User: What is the target, and where does the binder sit on it?

Reply: It is a DUF6292 domain-containing protein from Actinoplanes, possibly just one domain of it. The site combines strand residues with neighboring loops and mixes acidic, basic and hydrophobic side chains.

User: The binder is a nanobody, numbered sequentially along its chain, as is the target.

Target: MTPWEYLRAVAEALEAAGVAVADWRADDDEGWIPFDRARPSAVTWDYDQAGLGWSAQTGWYLLLITSPGRRVSRPLPATATAEPSVVVAAVLDCR

Starting binder: EVQLVESGGGVVQPGGSLRLSCVASRIIVEDSIIAWYRQTPGNQRDWLATINPLGTLSYADSVKGRFTVSRDNAKNTVYLQMNSLRPEDTALYYCRDKLDDYWGQGTLVTVSS

Structure prediction before any mutation:
């Protein structure tokens, strides 16, 4: 499974679980799934940007940004090859 | 609008070293996914190295062990340290903000005897 196919599967699982996502992008090294702030979602945060990062080396992480100067970047308990359902559970537990 | 400005390119002999800088405005580099690419004429841009918000560093196999990406958050700058340079490293080098998908204008590196 390519990183693009994998991130697509995770984005689809997030949508199926009620987490609104705006897009997905993936390269061999790093991927990004921004949350869609324009739609109702099972998870929301009071930040200007929010989404999931994926590192091929270290796995999934949450990124929440308010410019300037407020951010949360923290690893999620989901490895780079975790099943999409595991990633979804990790995101819902961060609520 | 995001702006990225590369600098530090130049002419160097094989085996030499250069340090490239990518200075950002309108974003905080610590909060973003910043990557370096290079391009030779007639070819697509090749990914070289990435630093992400967790501080995770990633490298293409072709440069692993010779190139190092780092970040100075106080200066809002990402660096590419290039050691053991070879003629095939001659290229235009770009930095990219992968979160917002912006590119710099590039800085030229020429490795020749």
């Amino acid at each position: 499974m390519t990183p693009w196919e994998y991130l697509r599967a995770v984005a689809e699982a997030l949508e199926a679980a009620g987490v609104a996502v705006a897009d997905w992008r993936a390269d061999d090294d790093e991927g990004w799934i921004p949350f869609d702030r324009a739609r109702p979602s099972a998870v929301t945060w009071d930040y200007d940007q929010a989404g999931l990062g994926w590192s091929a080396q270290t796995g999934w992480y949450l990124l929440l940004i308010t410019s300037p100067g407020r951010r949360v970047s923290r690893p999620l308990p989901a490895t780079a090859t975790a099943e999409p359902s595991v990633v979804v559970a990790a995101v819902l537990d961060c609520r | 609008e995001v702006q990225l400005v590369e600098s530090g390119g130049g002419v160097v002999q094989p085996g030499g070293s250069l340090r490239l800088s990518c200075v950002a405005s309108r974003i905080i580099v610590e909060d973003s996914i910043i990557a370096w690419y290079r391009q030779t004429p007639g070819n697509q841009r090749d990914w070289l190295a990435t630093i992400n918000p967790l501080g995770t560093l990633s490298y293409a196999d072709s440069v692993k062990g010779r190139f190092t990406v780092s970040r100075d958050n106080a200066k809002n700058t990402v660096y590419l340290q290039m050691n053991s340079l070879r003629p095939e490293d001659t290229a235009l080098y770009y930095c990219r903000d992968k979160l917002d998908d912006y590119w710099g204008q590039g800085t030229l590196v020429t490795v020749s005897s």

Is D31Y + I33N, written D31->Y + I33->N, a gain or a loss for binding?

Reply: A large predicted loss. All structures and outcomes here are computed, and none is measured in an assay. In CDR1, the binder's D31 forms a salt bridge with target R71 and rests against I65, while its I33 lies against target E30. The mutant removes both a charge and a hydrophobic side chain and has no reliable pose, so either could be responsible.

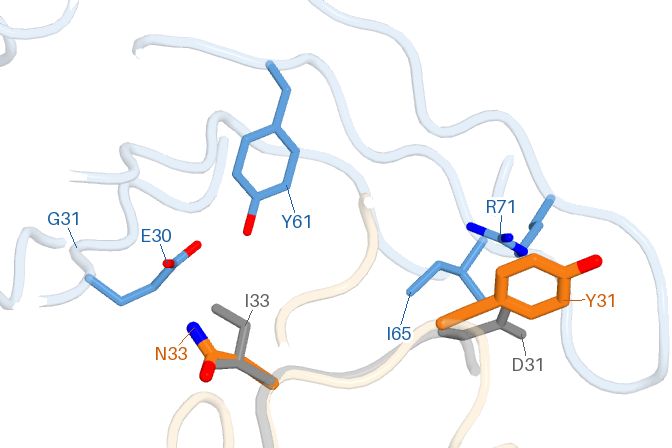
D31->Y + I33->N laid onto the earlier pose near target E30, I65 and R71, with old side chains gray, new ones orange and target residues blue. These views use one predicted model apiece and draw its polar contacts as dashes; a bond that most other predictions lack is treated as absent in the text.

User: Would I33->M + D100->Y bind less well than the running best?

Reply: No, it is predicted to bind better, and both substitutions carry forward. The binder's M33 keeps the contact with target E30 and also reaches W32, plausibly because methionine is longer and more flexible. In CDR3, Y100 only grazes target Q49 and I65, where aspartate hydrogen-bonded to Q49. Binder I28 and D31 also gain contacts around target G69. Neither substitution can be credited alone.

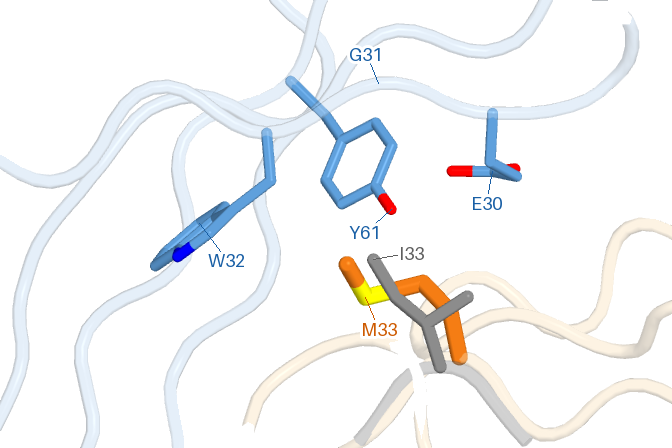
I33->M beside target E30, G31, W32 and Y61.

User: With I28->Q + P53->G + S58->Y, would the complex be more or less stable?

Reply: Far less stable, by prediction, with no convincing placement. In the running best, binder I28 leans on target P68 and G69, P53 in CDR2 sits against Y61 and L63, and S58 hydrogen-bonds to Q57. Glycine gives up proline's packing and rigidity, though the other substitutions may contribute.

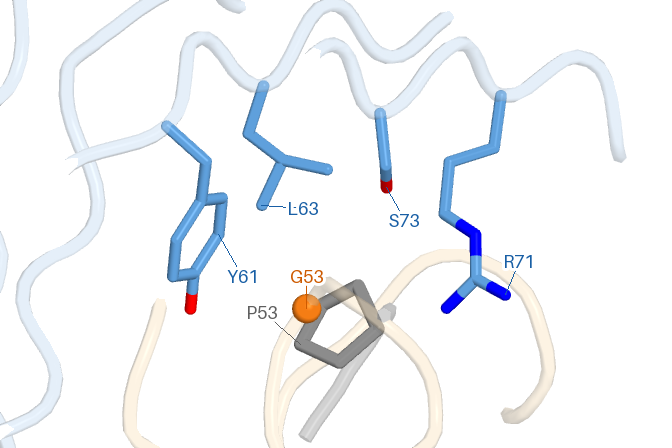
P53->G near target Y61, L63, R71 and S73.

User: Might D31->G + P53->F be expected to bind more poorly?

Reply: Yes, much poorer binding is expected, and the pose is uncertain. Glycine removes the binder side chain that touches target I65 and R71 and hydrogen-bonds to the G69 backbone. Phenylalanine stays hydrophobic but may be too large for proline's place against target Y61 and L63.

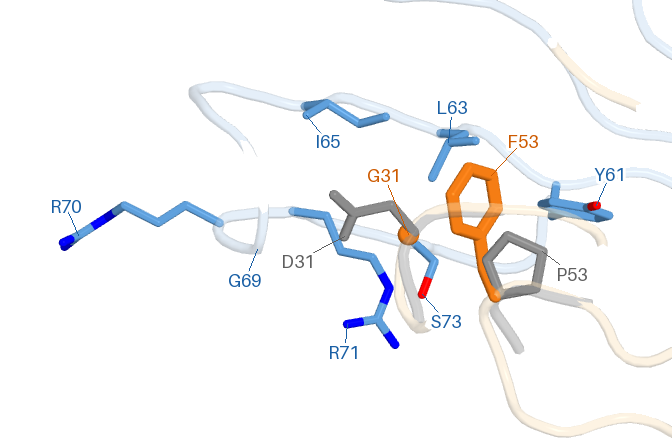
P53->F + D31->G laid onto the earlier pose near target Y61, L63, I65, G69 and R71.

User: Is P53->H + L54->V + L99->Q a gain or a loss?

Reply: A heavy predicted loss, without a dependable pose. The binder's P53 and L54 share target Y61, and its L99 nestles against W32 and L63. Putting polar side chains at two of these positions and shortening the third probably weakens the hydrophobic part of the interface.

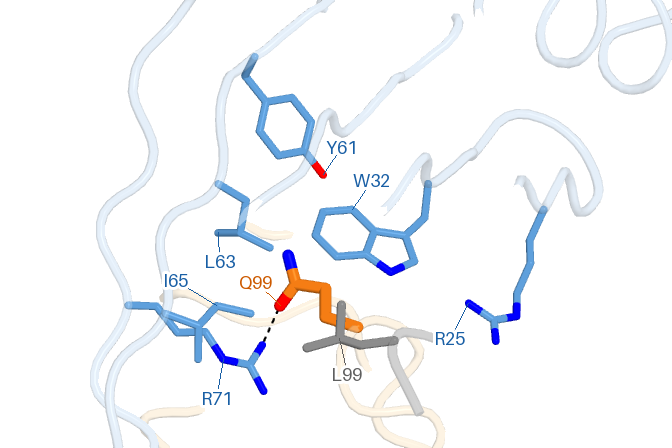
L99->Q near target R25, W32, L63 and I65.

User: Would I28->T + K98->M + L99->I bind less well than the running best?

Reply: No, it is modelled to bind better and becomes the running best. The binder's T28 hydrogen-bonds to the target's G69 backbone, where isoleucine only packed. M98 gives up lysine's salt bridges to target D27 and D29 and lies along R25 and A26, while framework Y37 gains a hydrogen bond to D27. I99 keeps leucine's contacts with target W32 and L63, and both 98 and 99 retain backbone hydrogen bonds to R25. The binder's E30 also loses its salt bridge to target R71, so these charge pairs appear dispensable in this combination.

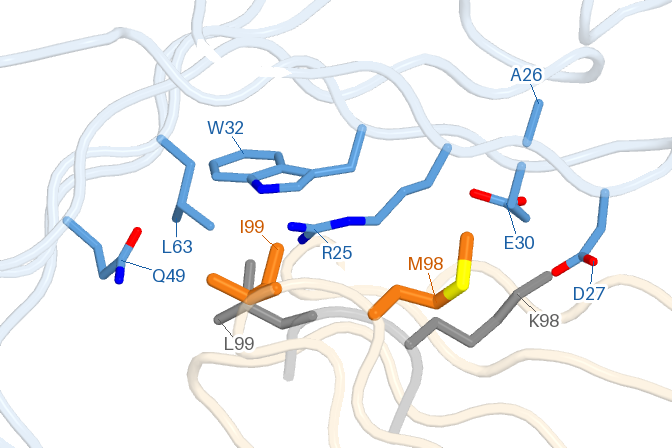
L99->I + K98->M near target R25, A26, D27, W32 and L63.

User: With M98->V, would the complex be more or less stable?

Reply: More stable in the prediction, so valine carries forward. Binder V98 keeps the backbone hydrogen bond and packing with target R25 but no longer touches A26, and Y100 gains a hydrogen bond to target D48. This single substitution earns the credit. A compact, beta-branched side chain may steady the CDR3 backbone against the target.

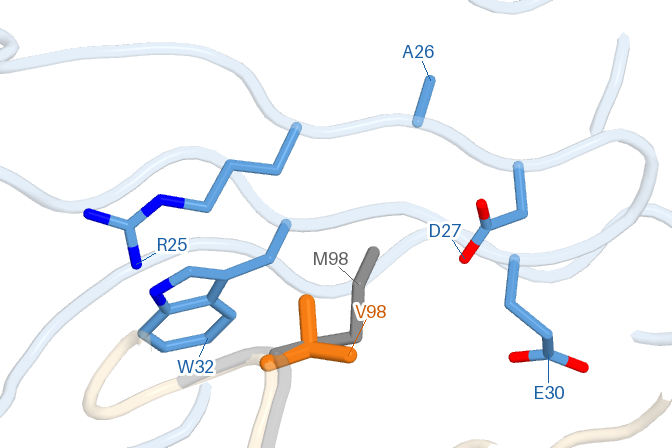
M98->V near target R25, A26, D27, E30 and W32.

User: Might N52->R + L54->F + D101->E be expected to bind more poorly?

Reply: Yes, far poorer binding is expected, and no clear pose emerges. Binder N52 hydrogen-bonds to target E30, L54 touches Y61, and D101 lies against R25. Arginine suits E30 in charge, but all three replacements are bigger and may not fit.

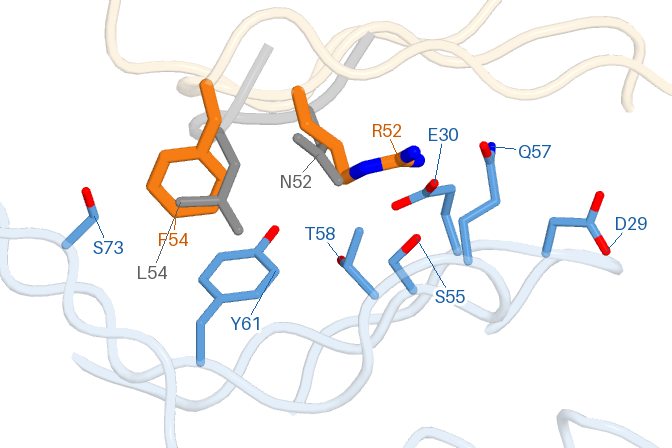
N52->R + L54->F laid onto the earlier pose near target E30, Q57 and Y61.

User: Is P53->M + L54->Y + T56->H a gain or a loss?

Reply: A large computed loss, with the binder's position unresolved. These CDR2 residues cover target Y61, L63 and Q57, and enlarging all three may crowd that surface. Every mutant replacing binder P53 so far fares badly, though none replaces it alone.

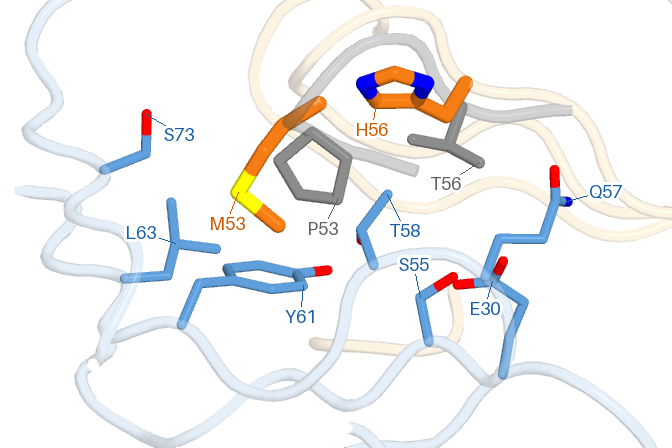
T56->H + P53->M laid onto the earlier pose near target Q57, Y61 and L63.

User: Would D101->Y bind less well than the running best?

Reply: Yes, much less well by prediction, and this substitution alone leaves no trustworthy pose. The binder's D101 rests against target R25, though without a salt bridge. A short acidic side chain may suit that positive neighbor or help shape CDR3, but one contact does not fully explain so large a drop.

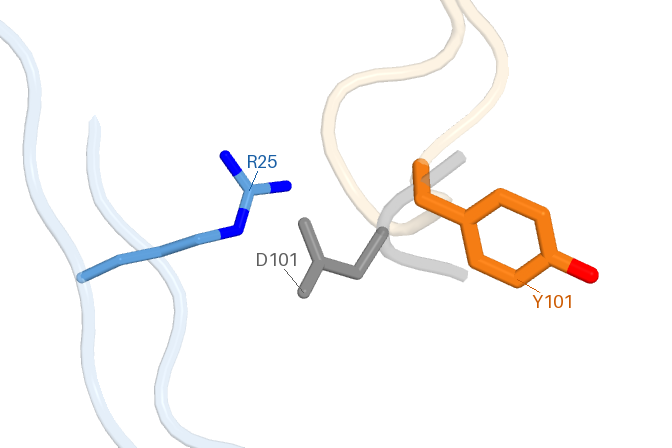
D101->Y beside target R25.

User: With T50->I + I99->L, would the complex be more or less stable?

Reply: Much less stable, as modelled, with no settled pose. Binder T50 touches target E30, and I99 now contacts W32, Q49, L63 and I65. Leucine served at 99 in earlier designs, which casts suspicion on losing threonine's hydroxyl near an acidic residue. However, the reshaped CDR3 may now need isoleucine.

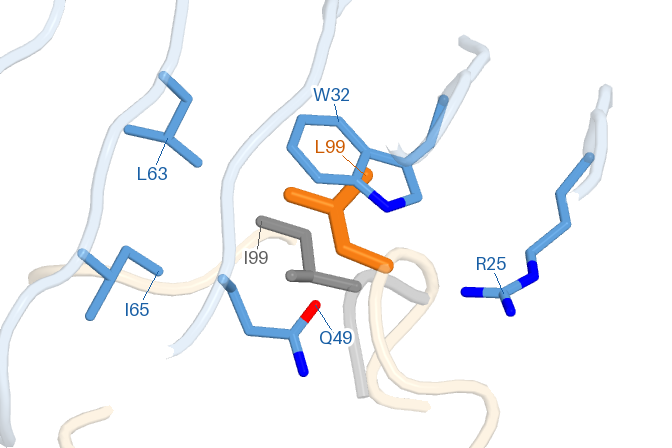
I99->L laid onto the earlier pose near target W32, Q49, L63 and I65.

User: Might Y100->W be expected to bind more poorly?

Reply: No, predicted binding is similar, and tyrosine stays. The binder's W100 lies against target D48 and Q49 but loses the hydrogen bond to D48. Binder I99 adds backbone hydrogen bonds to target W32 and Q49, while T28 loses its bond to G69. The changes seem to balance out.

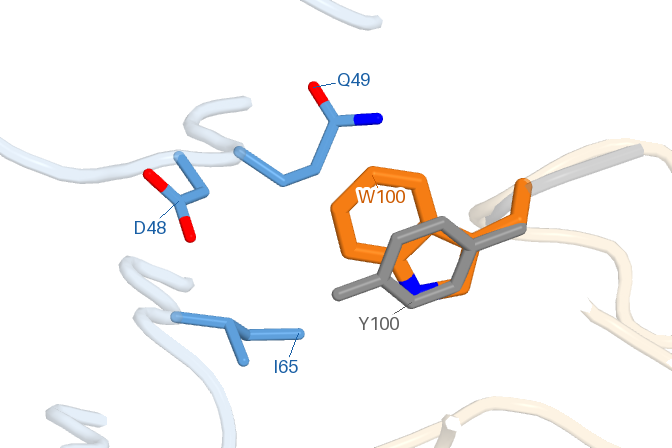
Y100->W beside target D48, Q49 and I65.

User: Is R26->V + T50->F + V98->W a gain or a loss?

Reply: A large predicted loss, despite added contacts. Binder V26 engages target P68 and G69, where arginine just brushed P68, and F50 still touches E30. W98 spreads from target R25 across A26, D27 and E30 to W32. Meanwhile framework Y37 and W47 lose their packing on target D27 and D29, suggesting that the added bulk displaces the acidic loop from the framework.

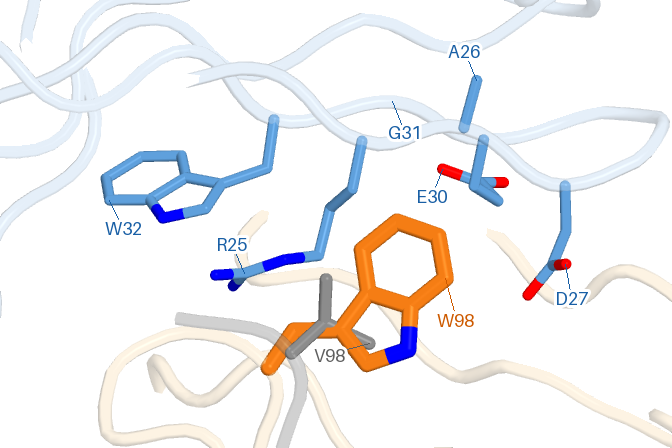
V98->W near target R25, A26, D27, E30, G31 and W32.

User: Would T56->D bind less well than the running best?

Reply: Yes, it is predicted to bind less well. Binder position 56 trades packing on target Q57 for a hydrogen bond to T58. Farther away, binder T28 and D31 lose their hydrogen bonds to target G69, and Y100 loses its bond to D48. The new contact may shift the whole binder, or the added charge may sit poorly near target E30.

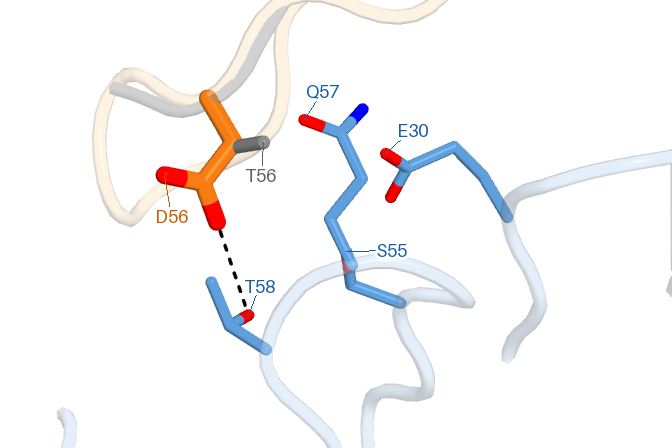
T56->D near target E30, S55, Q57 and T58.

User: With E30->K + L57->R + I99->Y, would the complex be more or less stable?

Reply: Far less stable in the model, which cannot place it with confidence. The binder's E30 hardly reaches target R71, but lysine would bring a like charge near it. Binder L57 bonds to target Q57 through its backbone. Tyrosine at 99 may overfill the space among target W32, Q49, L63 and I65.

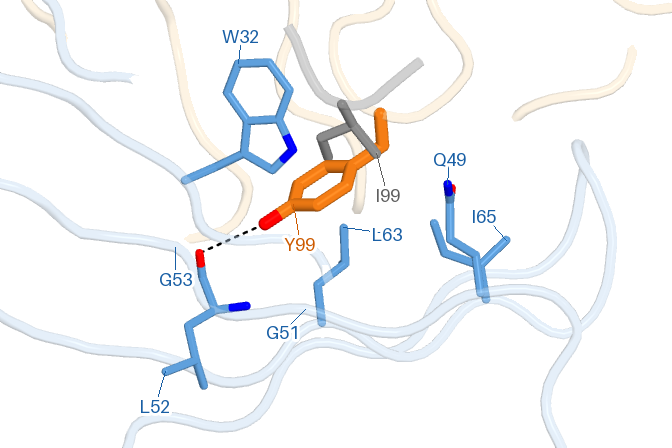
I99->Y among target W32, Q49, L63 and I65.

User: Might D31->S + L54->V be expected to bind more poorly?

Reply: Yes, poorer binding is expected. The binder's S31 still touches target R71 but loses aspartate's salt bridge there and its hydrogen bond to G69. V54 keeps the contact with target Y61. Binder T28 and Y100 also lose their hydrogen bonds. The contacts point toward position 31, without isolating it.

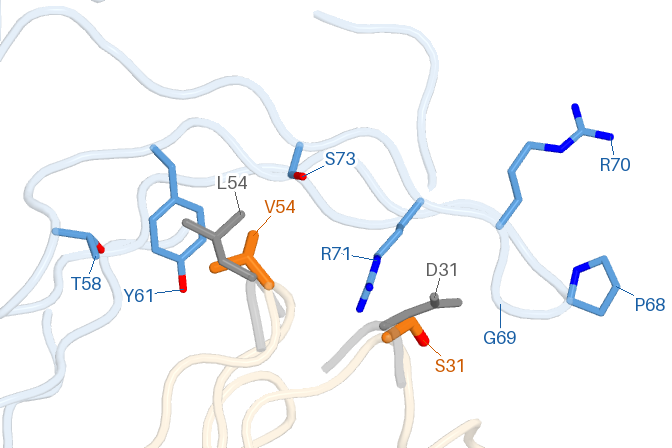
D31->S + L54->V near target Y61, G69 and R71.

User: Is L57->R a gain or a loss?

Reply: Neither, by prediction, so leucine stays. Binder position 57 hydrogen-bonds to target Q57 through its backbone, which arginine does equally well. This suggests that the earlier drop with E30->K + L57->R + I99->Y owes more to the other two substitutions.

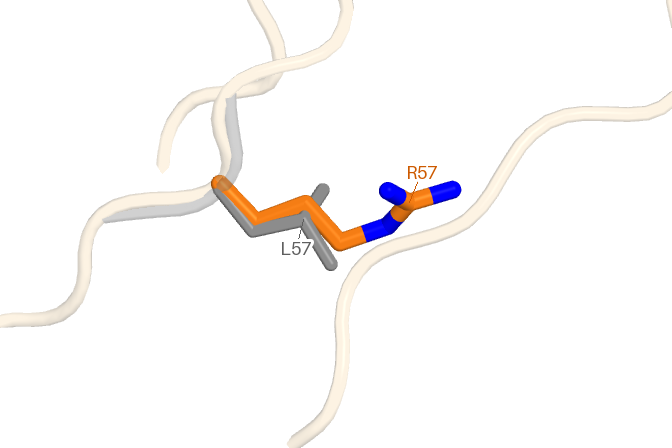
L57->R, with no target residue close enough to be drawn.

User: Which design is best overall, and what does this target want?

Reply: The best carries I28->T + I33->M + K98->V + L99->I + D100->Y. It has a confidently modelled interface and is predicted to bind far better than the start.

Final binder: EVQLVESGGGVVQPGGSLRLSCVASRITVEDSMIAWYRQTPGNQRDWLATINPLGTLSYADSVKGRFTVSRDNAKNTVYLQMNSLRPEDTALYYCRDVIYDYWGQGTLVTVSS

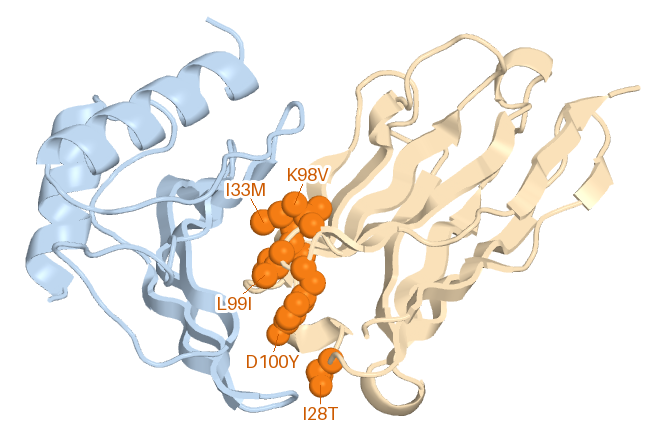
The final complex, with the target pale blue, the binder pale orange and side chains that differ from the start as orange spheres.

In CDR3, the predictions favor compact hydrophobic residues: V98 and I99 bond through their backbones to target R25, and I99 packs among W32, L63 and I65. Binder position 100 accepts tyrosine or tryptophan beside target D48 and Q49, while D101 is best kept next to R25.

In CDR1, they favor binder T28 and D31 for hydrogen bonds to target G69, with D31 also pairing with R71, and the best design has methionine at 33. In CDR2, they favor keeping P53 and L54 against target Y61, and the small polar T50, N52, T56 and S58 around target E30 and Q57. Position 57 tolerates arginine. Framework Y37 and W47 hold the target's D27 to D29 loop.

The predictions argue against aspartate at binder position 56 and tyrosine at 101. Less firmly, because those substitutions come in groups, they disfavor replacing D31 or P53 and adding bulk at 50, 52 to 54, 98 or 99. Close fit appears to matter more here than extra contacts or salt bridges to the acidic loop.